# Designing a minibinder against Hacavirus RNase H1

The surface this binder covers on Hacavirus RNase H1 is mostly helical, with a strand and some loops along its edge. It mixes aromatic and aliphatic side chains with charges of both signs. The binder is a 65-residue minibinder that meets it mainly through helices 1 and 3. Every structure and outcome here is a computed prediction, and none comes from an assay.

Target sequence (possibly one domain of the protein): MTYLVLKTDASVRYGEIIGLGYALERVNEDGTQEEVLFKECEETTLNDTSDEQRVINEAEYLAIVYGVRRTLDEIRDDESLEIRCDNNEVVRAVQGQRTVGTFEAQSVHQLLSDVDWRIERMSRRFNSVADSLSKQASRDKVR

Starting binder: AKEVLKIMILARELARSAKEGGAPNKPEFKKLTPEFEKLLSSGKLPKGDKAFLKFAISFLSALMK

Each variant is compared with the parent sequence, meaning the best design up to that point. All edits are in the binder, and target residues are labeled as such.

## 1. A11->N, K19->F, K47->A

If the binder is given A11->N, K19->F and K47->A, it is predicted to bind the target worse. On helix 1, N11 rests more fully against target F103 than alanine does, while F19 gives up the lysine's faint touch on target T102. On helix 3, A47 keeps the hydrogen bond to target D73, since that bond uses the backbone. Binder F52 and F59 lose target S107 and Q106 respectively, so weaker helix 3 packing may be the cost.

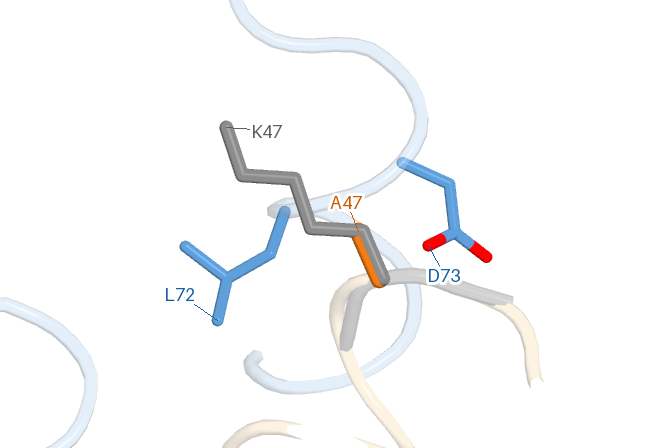
K47->A near target L72 and D73, with the old side chain gray, the new one orange and target residues blue. Here and below, any dashes link polar atoms that lie close in one sampled model; the description keeps to bonds found in a majority of the models.

## 2. L5->W, P46->K

The variant with L5->W and P46->K shows poorer predicted binding. In helix 1, L5 lies against target E42 and Y66 and makes a backbone hydrogen bond to the latter. Tryptophan keeps only the Y66 packing, and binder M8 and I9 lose target R69 and L62, suggesting that the large ring disturbs its neighbors. In the loop, K46 leans on target D73 but also comes near the like charge of target R70.

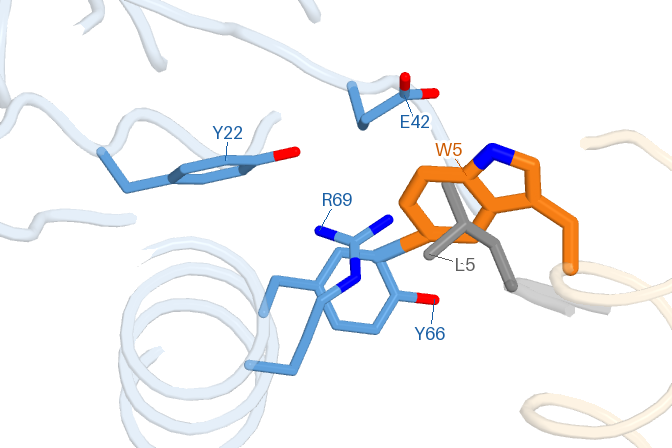
L5->W with target Y22, E42, Y66 and R69.

## 3. L5->Y, K47->N

For L5->Y with K47->N, the computed call on binding is strongly unfavorable. Y5 still lies against target E42 and Y66, trading the backbone hydrogen bond for packing and a hydrogen bond with target R69. N47 holds on to target D73, and binder E13 gains a hydrogen bond to target N47. These contacts don't explain so large a drop.

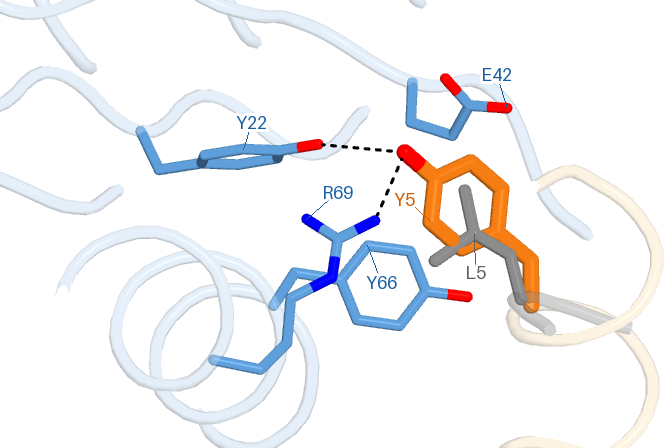
L5->Y with target Y22, E42, Y66 and R69.

## 4. F52->M, A56->L

F52->M plus A56->L is a predicted regression from the parent sequence. The F52 ring on helix 3 spans a largely nonpolar patch of target V65, F103, S107 and L111. Methionine leaves all of these for target R69, while L56 merely keeps alanine's contact with target F103. A flexible chain probably covers this patch less well than a flat ring, though the edits aren't separated.

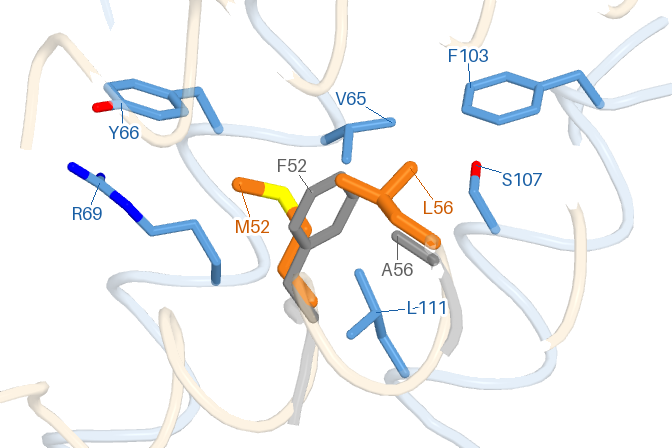
F52->M and A56->L with target V65, Y66, R69, F103, S107 and L111.

## 5. L5->R, I9->M

With L5->R and I9->M, the binder is expected to bind worse. R5 forms a salt bridge with target E42 but gives up target Y66. M9 leaves isoleucine's place against target L62 and only grazes target T44 and T45. Helix 1 seems to swap nonpolar packing for an ion pair that, if exposed to water, would repay little.

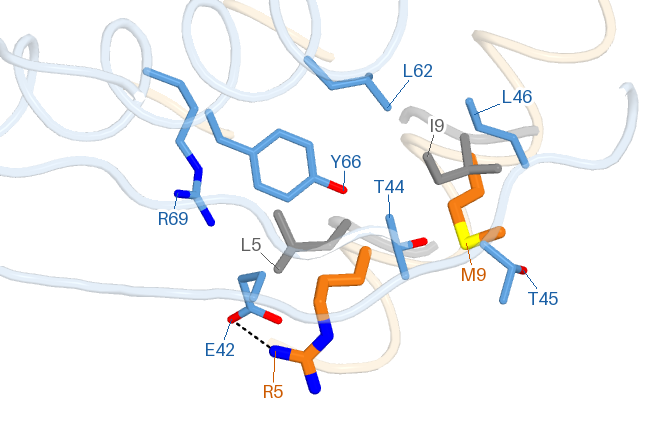
L5->R and I9->M with target E42, T44, T45, L62 and Y66.

## 6. K2->L, E13->A, A51->F

The K2->L, E13->A and A51->F variant shows far poorer predicted binding. In the parent sequence these positions only brush the target: K2 at E42, E13 at N47, and A51 at L72 and L111. The variant cannot be placed reliably, so there are no new contacts to read. The ring at 51 may lack room, but losing the charges on helix 1 could matter too.

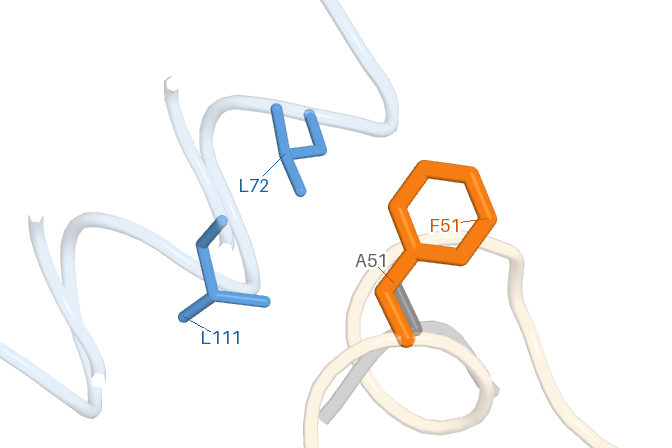
A51->F with target L72 and L111.

## 7. I9->N, K47->A

The modelled verdict on I9->N with K47->A is unfavorable. N9 exchanges packing against target L62 for a hydrogen bond to the backbone of target T45, and A47 again keeps its bond to target D73. An amide has to shed water to make such a bond, so it plausibly fails to replace the nonpolar contact.

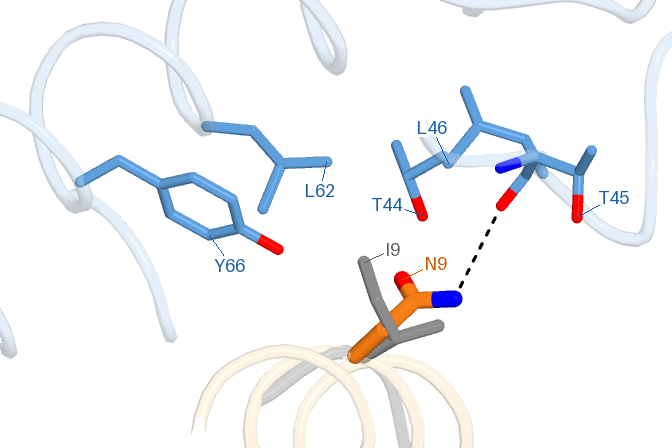
I9->N with target T44, T45, L46, L62 and Y66.

## 8. I9->L, K47->N, A56->M

Together, I9->L, K47->N and A56->M are a predicted step back from the parent sequence. Leucine is isoleucine's isomer, yet L9 only skims target T44, L62 and Y66. N47 and M56 preserve the contacts with target D73 and F103, but binder F52 loses target V65 and S107. Both larger residues tried at 56 accompany poorer packing at 52, which may mean that space is tight there.

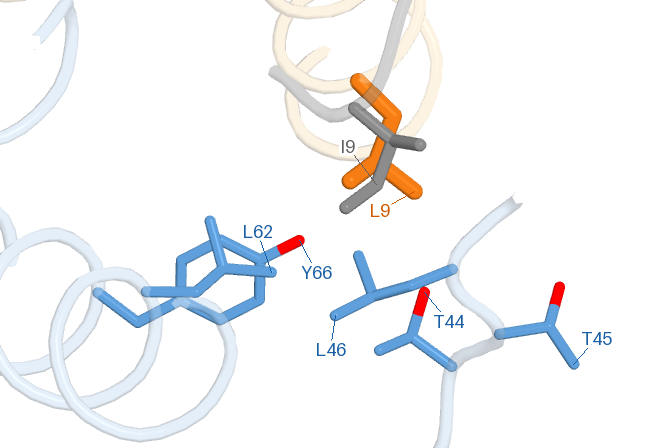
I9->L with target T44, T45, L46, L62 and Y66.

## 9. R12->L, G48->P, F59->K

Given R12->L, G48->P and F59->K, the binder is predicted to bind worse. R12 on helix 1 makes salt bridges with target E58 and E104 and lies along target L46 and F103, whereas leucine only touches E104. Proline has no backbone NH, and the bonds from both 47 and 48 to target D73 disappear. K59 stays against target F103 and hydrogen bonds to target Q106. Either set of polar losses could account for the result.

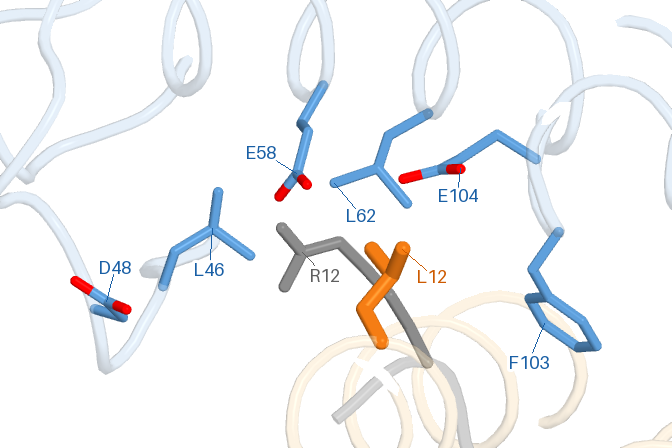
R12->L with target L46, E58, F103 and E104.

## 10. A15->Q, K47->M, G48->N

The variant carrying A15->Q, K47->M and G48->N shows much poorer computed binding. In the parent sequence, A15 sits against target F103 while the backbone at 47 and 48 bonds to target D73. No dependable binding arrangement emerges for the variant. Replacing alanine and glycine with larger residues may crowd these close approaches.

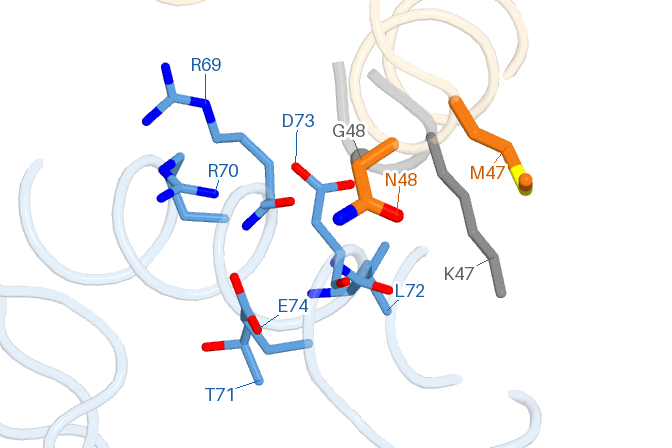
G48->N and K47->M laid onto the earlier design's pose, near target R69, L72 and D73.

## 11. P46->T, F55->R

For P46->T with F55->R, the predicted call is strongly unfavorable. P46 only grazes target D73, but F55 on helix 3 covers target F103, Q106, S107 and Q110. The variant's position on the target is uncertain. A long, charged side chain may be hard to accommodate on this uncharged patch, although the loop edit could contribute.

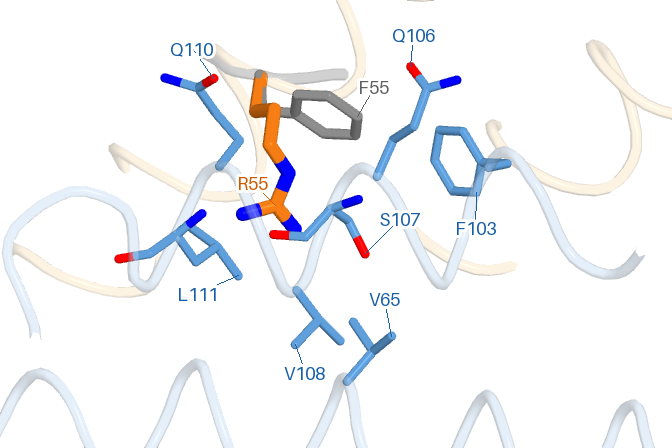
F55->R laid onto the earlier design's pose, near target F103, Q106, S107 and Q110.

## 12. L5->V, D49->E

L5->V plus D49->E is a modelled regression from the parent sequence. V5 still meets target E42 and Y66 but lacks the backbone hydrogen bond, and binder I9 loses target L62. On helix 3, E49 keeps aspartate's salt bridge to target R69, but its longer reach brings it near target D73. Looser packing and acid-to-acid repulsion are both plausible costs.

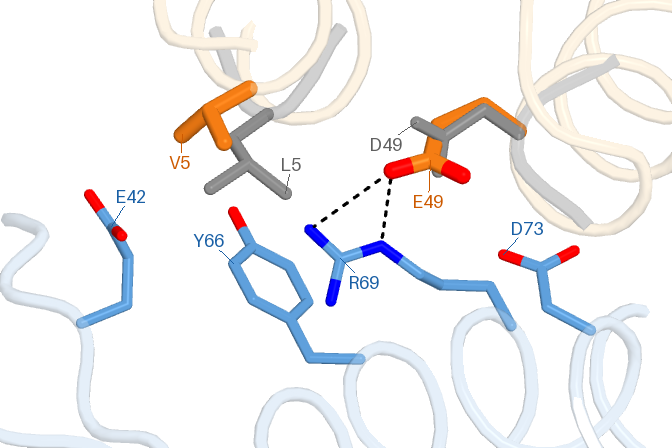
L5->V and D49->E with target E42, Y66, R69 and D73.

## 13. P46->M, F59->Y

If the binder receives P46->M and F59->Y, it is predicted to bind better. M46 settles against target D73, which proline hardly reaches. Y59 keeps the ring's contacts with target F103 and Q106 and adds a hydroxyl that may suit the partly polar surroundings. Binder F52 loses target L111, apparently an affordable cost. Neither edit can take sole credit, and both enter the parent sequence.

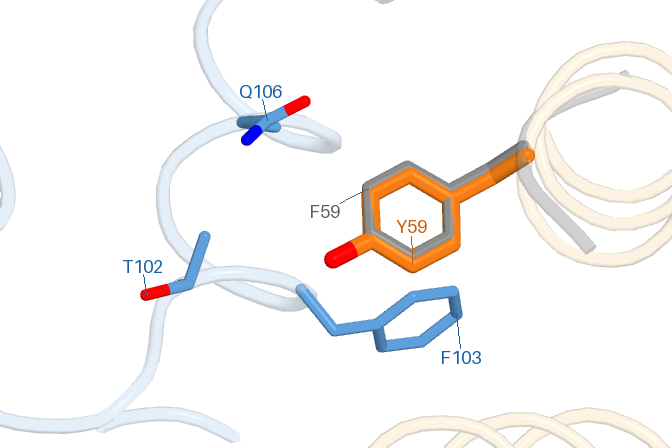
F59->Y with target T102, F103 and Q106.

## 14. E13->K, E20->A, M46->R

The E13->K, E20->A and M46->R variant shows essentially unchanged predicted binding. On helix 1, K13 loosens the contact with target N47, and A20 loses the salt bridge to target R54. R46 still leans on target D73, though near positive target R70. New salt bridges from binder R12 and R16 to target D48 and E58 respectively may compensate. The parent sequence stays.

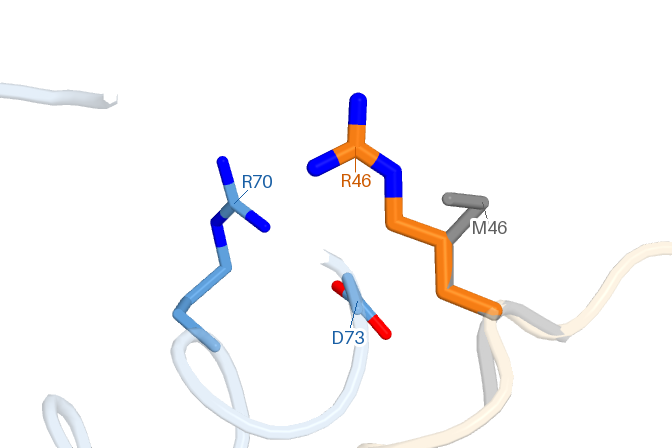
M46->R with target R70 and D73.

## 15. K47->D, Y59->R

The computed verdict on K47->D with Y59->R is strongly unfavorable. The variant has no trustworthy placement, so only the old contacts can guide us. D47 would put an acid where the backbone bonds to acidic target D73, and R59 removes the ring that lies against target F103 and Q106. Lysine at 59 also appears in a poorer variant, consistent with a preference for an aromatic there.

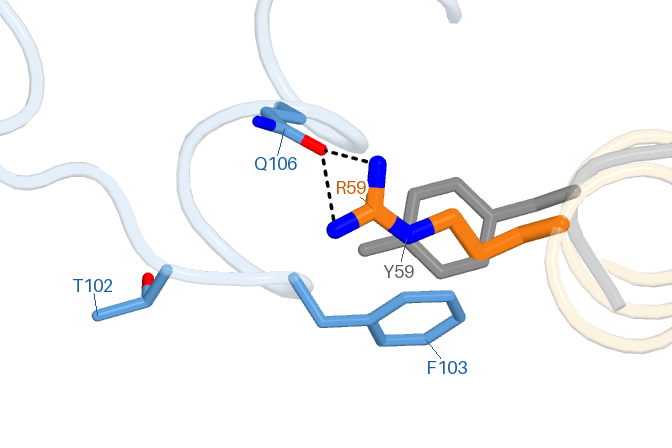
Y59->R with target T102, F103 and Q106.

## 16. M8->Y, I9->M, F55->A

M8->Y, I9->M and F55->A together are a predicted improvement on the parent sequence. Position 8 switches from target Y66 and R69 to target V65, F103 and S107, with a hydrogen bond to the serine. A55 retains only target Q110, and binder F52 shifts from target F103 and S107 toward Y66. The inference is that shrinking 55 makes room for a ring arriving from helix 1.

M9 rests against target L62 here, unlike in variant 5, so its fit seems to depend on its neighbors. Binder K19 also gains a hydrogen bond to the backbone of target G101. All three edits are carried forward as a set.

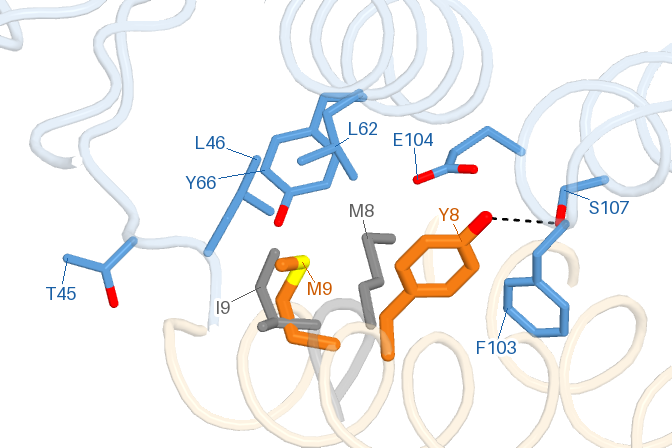
M8->Y and I9->M with target L62, Y66, F103 and S107.

## 17. L5->H, S58->A, S61->E

With L5->H, S58->A and S61->E, the binder is expected to bind worse. H5 touches and hydrogen bonds to target Y66 but loses leucine's contact with target E42. On helix 3, position 58 still only brushes target Q110, and 61 stays clear of the target. Binder Y8 trades packing on target S107 for Y66, which may be part of the cost.

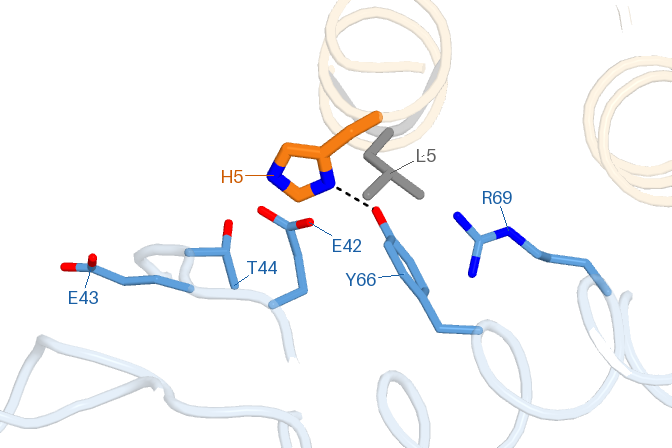
L5->H with target E42, E43, T44, Y66 and R69.

## 18. L5->H, K54->N, A62->R

The L5->H, K54->N and A62->R variant shows poorer modelled binding. H5 keeps target E42 and Y66 and adds hydrogen bonds to target T44, Y66 and the E43 backbone. N54 and R62, at helix 3 positions previously out of contact, just reach target Q110 and Q106. Binder Y8 again loses packing on target S107, and A11 loses target F103, which perhaps outweighs the added bonds.

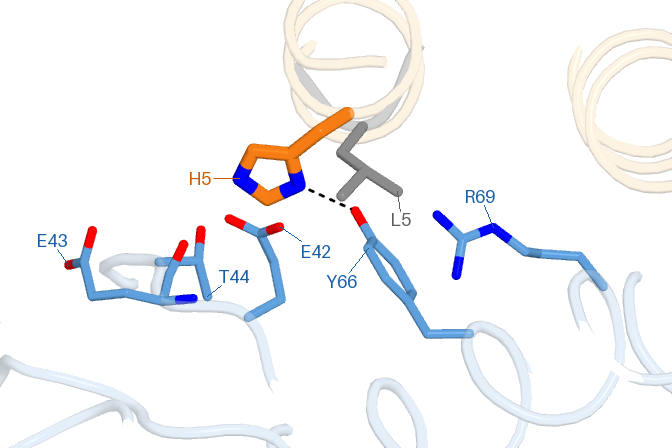
L5->H with target E42, E43, T44, Y66 and R69.

## 19. L5->H, I7->L, A62->R

For L5->H, I7->L and A62->R, the predicted call is neutral. H5 rests against target Y66 and hydrogen bonds to it and to target T44, while binder K2 loses a salt bridge to target E42. Position 7 on helix 1 remains off the interface, and R62 only grazes target Q110. Y8 keeps target S107 this time, which may be why histidine is tolerated here. The parent sequence stays.

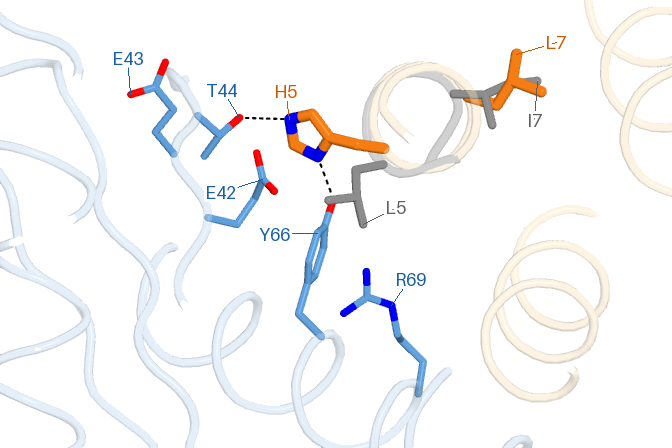
L5->H and I7->L with target E42, E43, T44, Y66 and R69.

## The resulting design

The best design is variant 16, which carries M8->Y, I9->M, P46->M, F55->A and F59->Y. It is predicted to bind far better than the starting binder, and its modelled interface is confident.

Final binder: AKEVLKIYMLARELARSAKEGGAPNKPEFKKLTPEFEKLLSSGKLMKGDKAFLKAAISYLSALMK

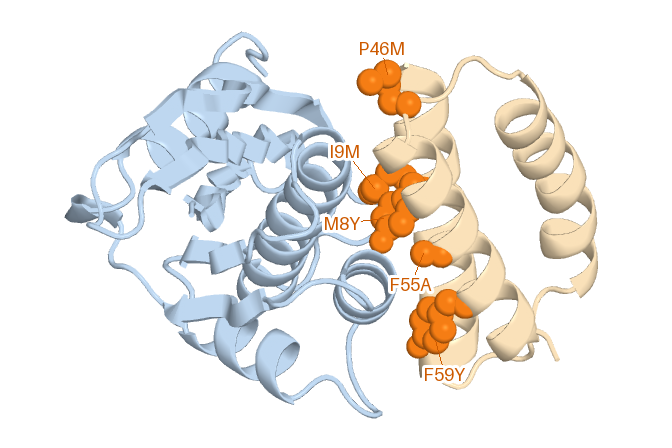
The whole final complex, with the target pale blue, the binder pale orange and side chains that differ from the start as orange spheres.

## What this target wants from a binder

The predictions favor a nonpolar core around target F103 and V65, built from aromatics at binder 8, 52 and 59 and small residues at 11, 15 and 56. Tyrosine at 8 is favored together with alanine at 55 and methionine at 9, which reaches target L62. At 5, no replacement variant beats leucine against target E42 and Y66, though histidine can tie.

Around that core, the predictions favor R12 paired with target E58 and E104, and D49 paired with target R69. The backbone of K47 and G48 should stay bonded to target D73, with methionine at 46 alongside. The salt bridge from binder E20 appears more negotiable.

Since edits come in groups, the warnings are tentative. The predictions disfavor large rings at 5 or 51, arginine at 55, positive charge at 59, bulk at 15 or 56, and replacing K47 or G48. Above all, they discourage giving up core packing for an extra hydrogen bond or salt bridge at the edge.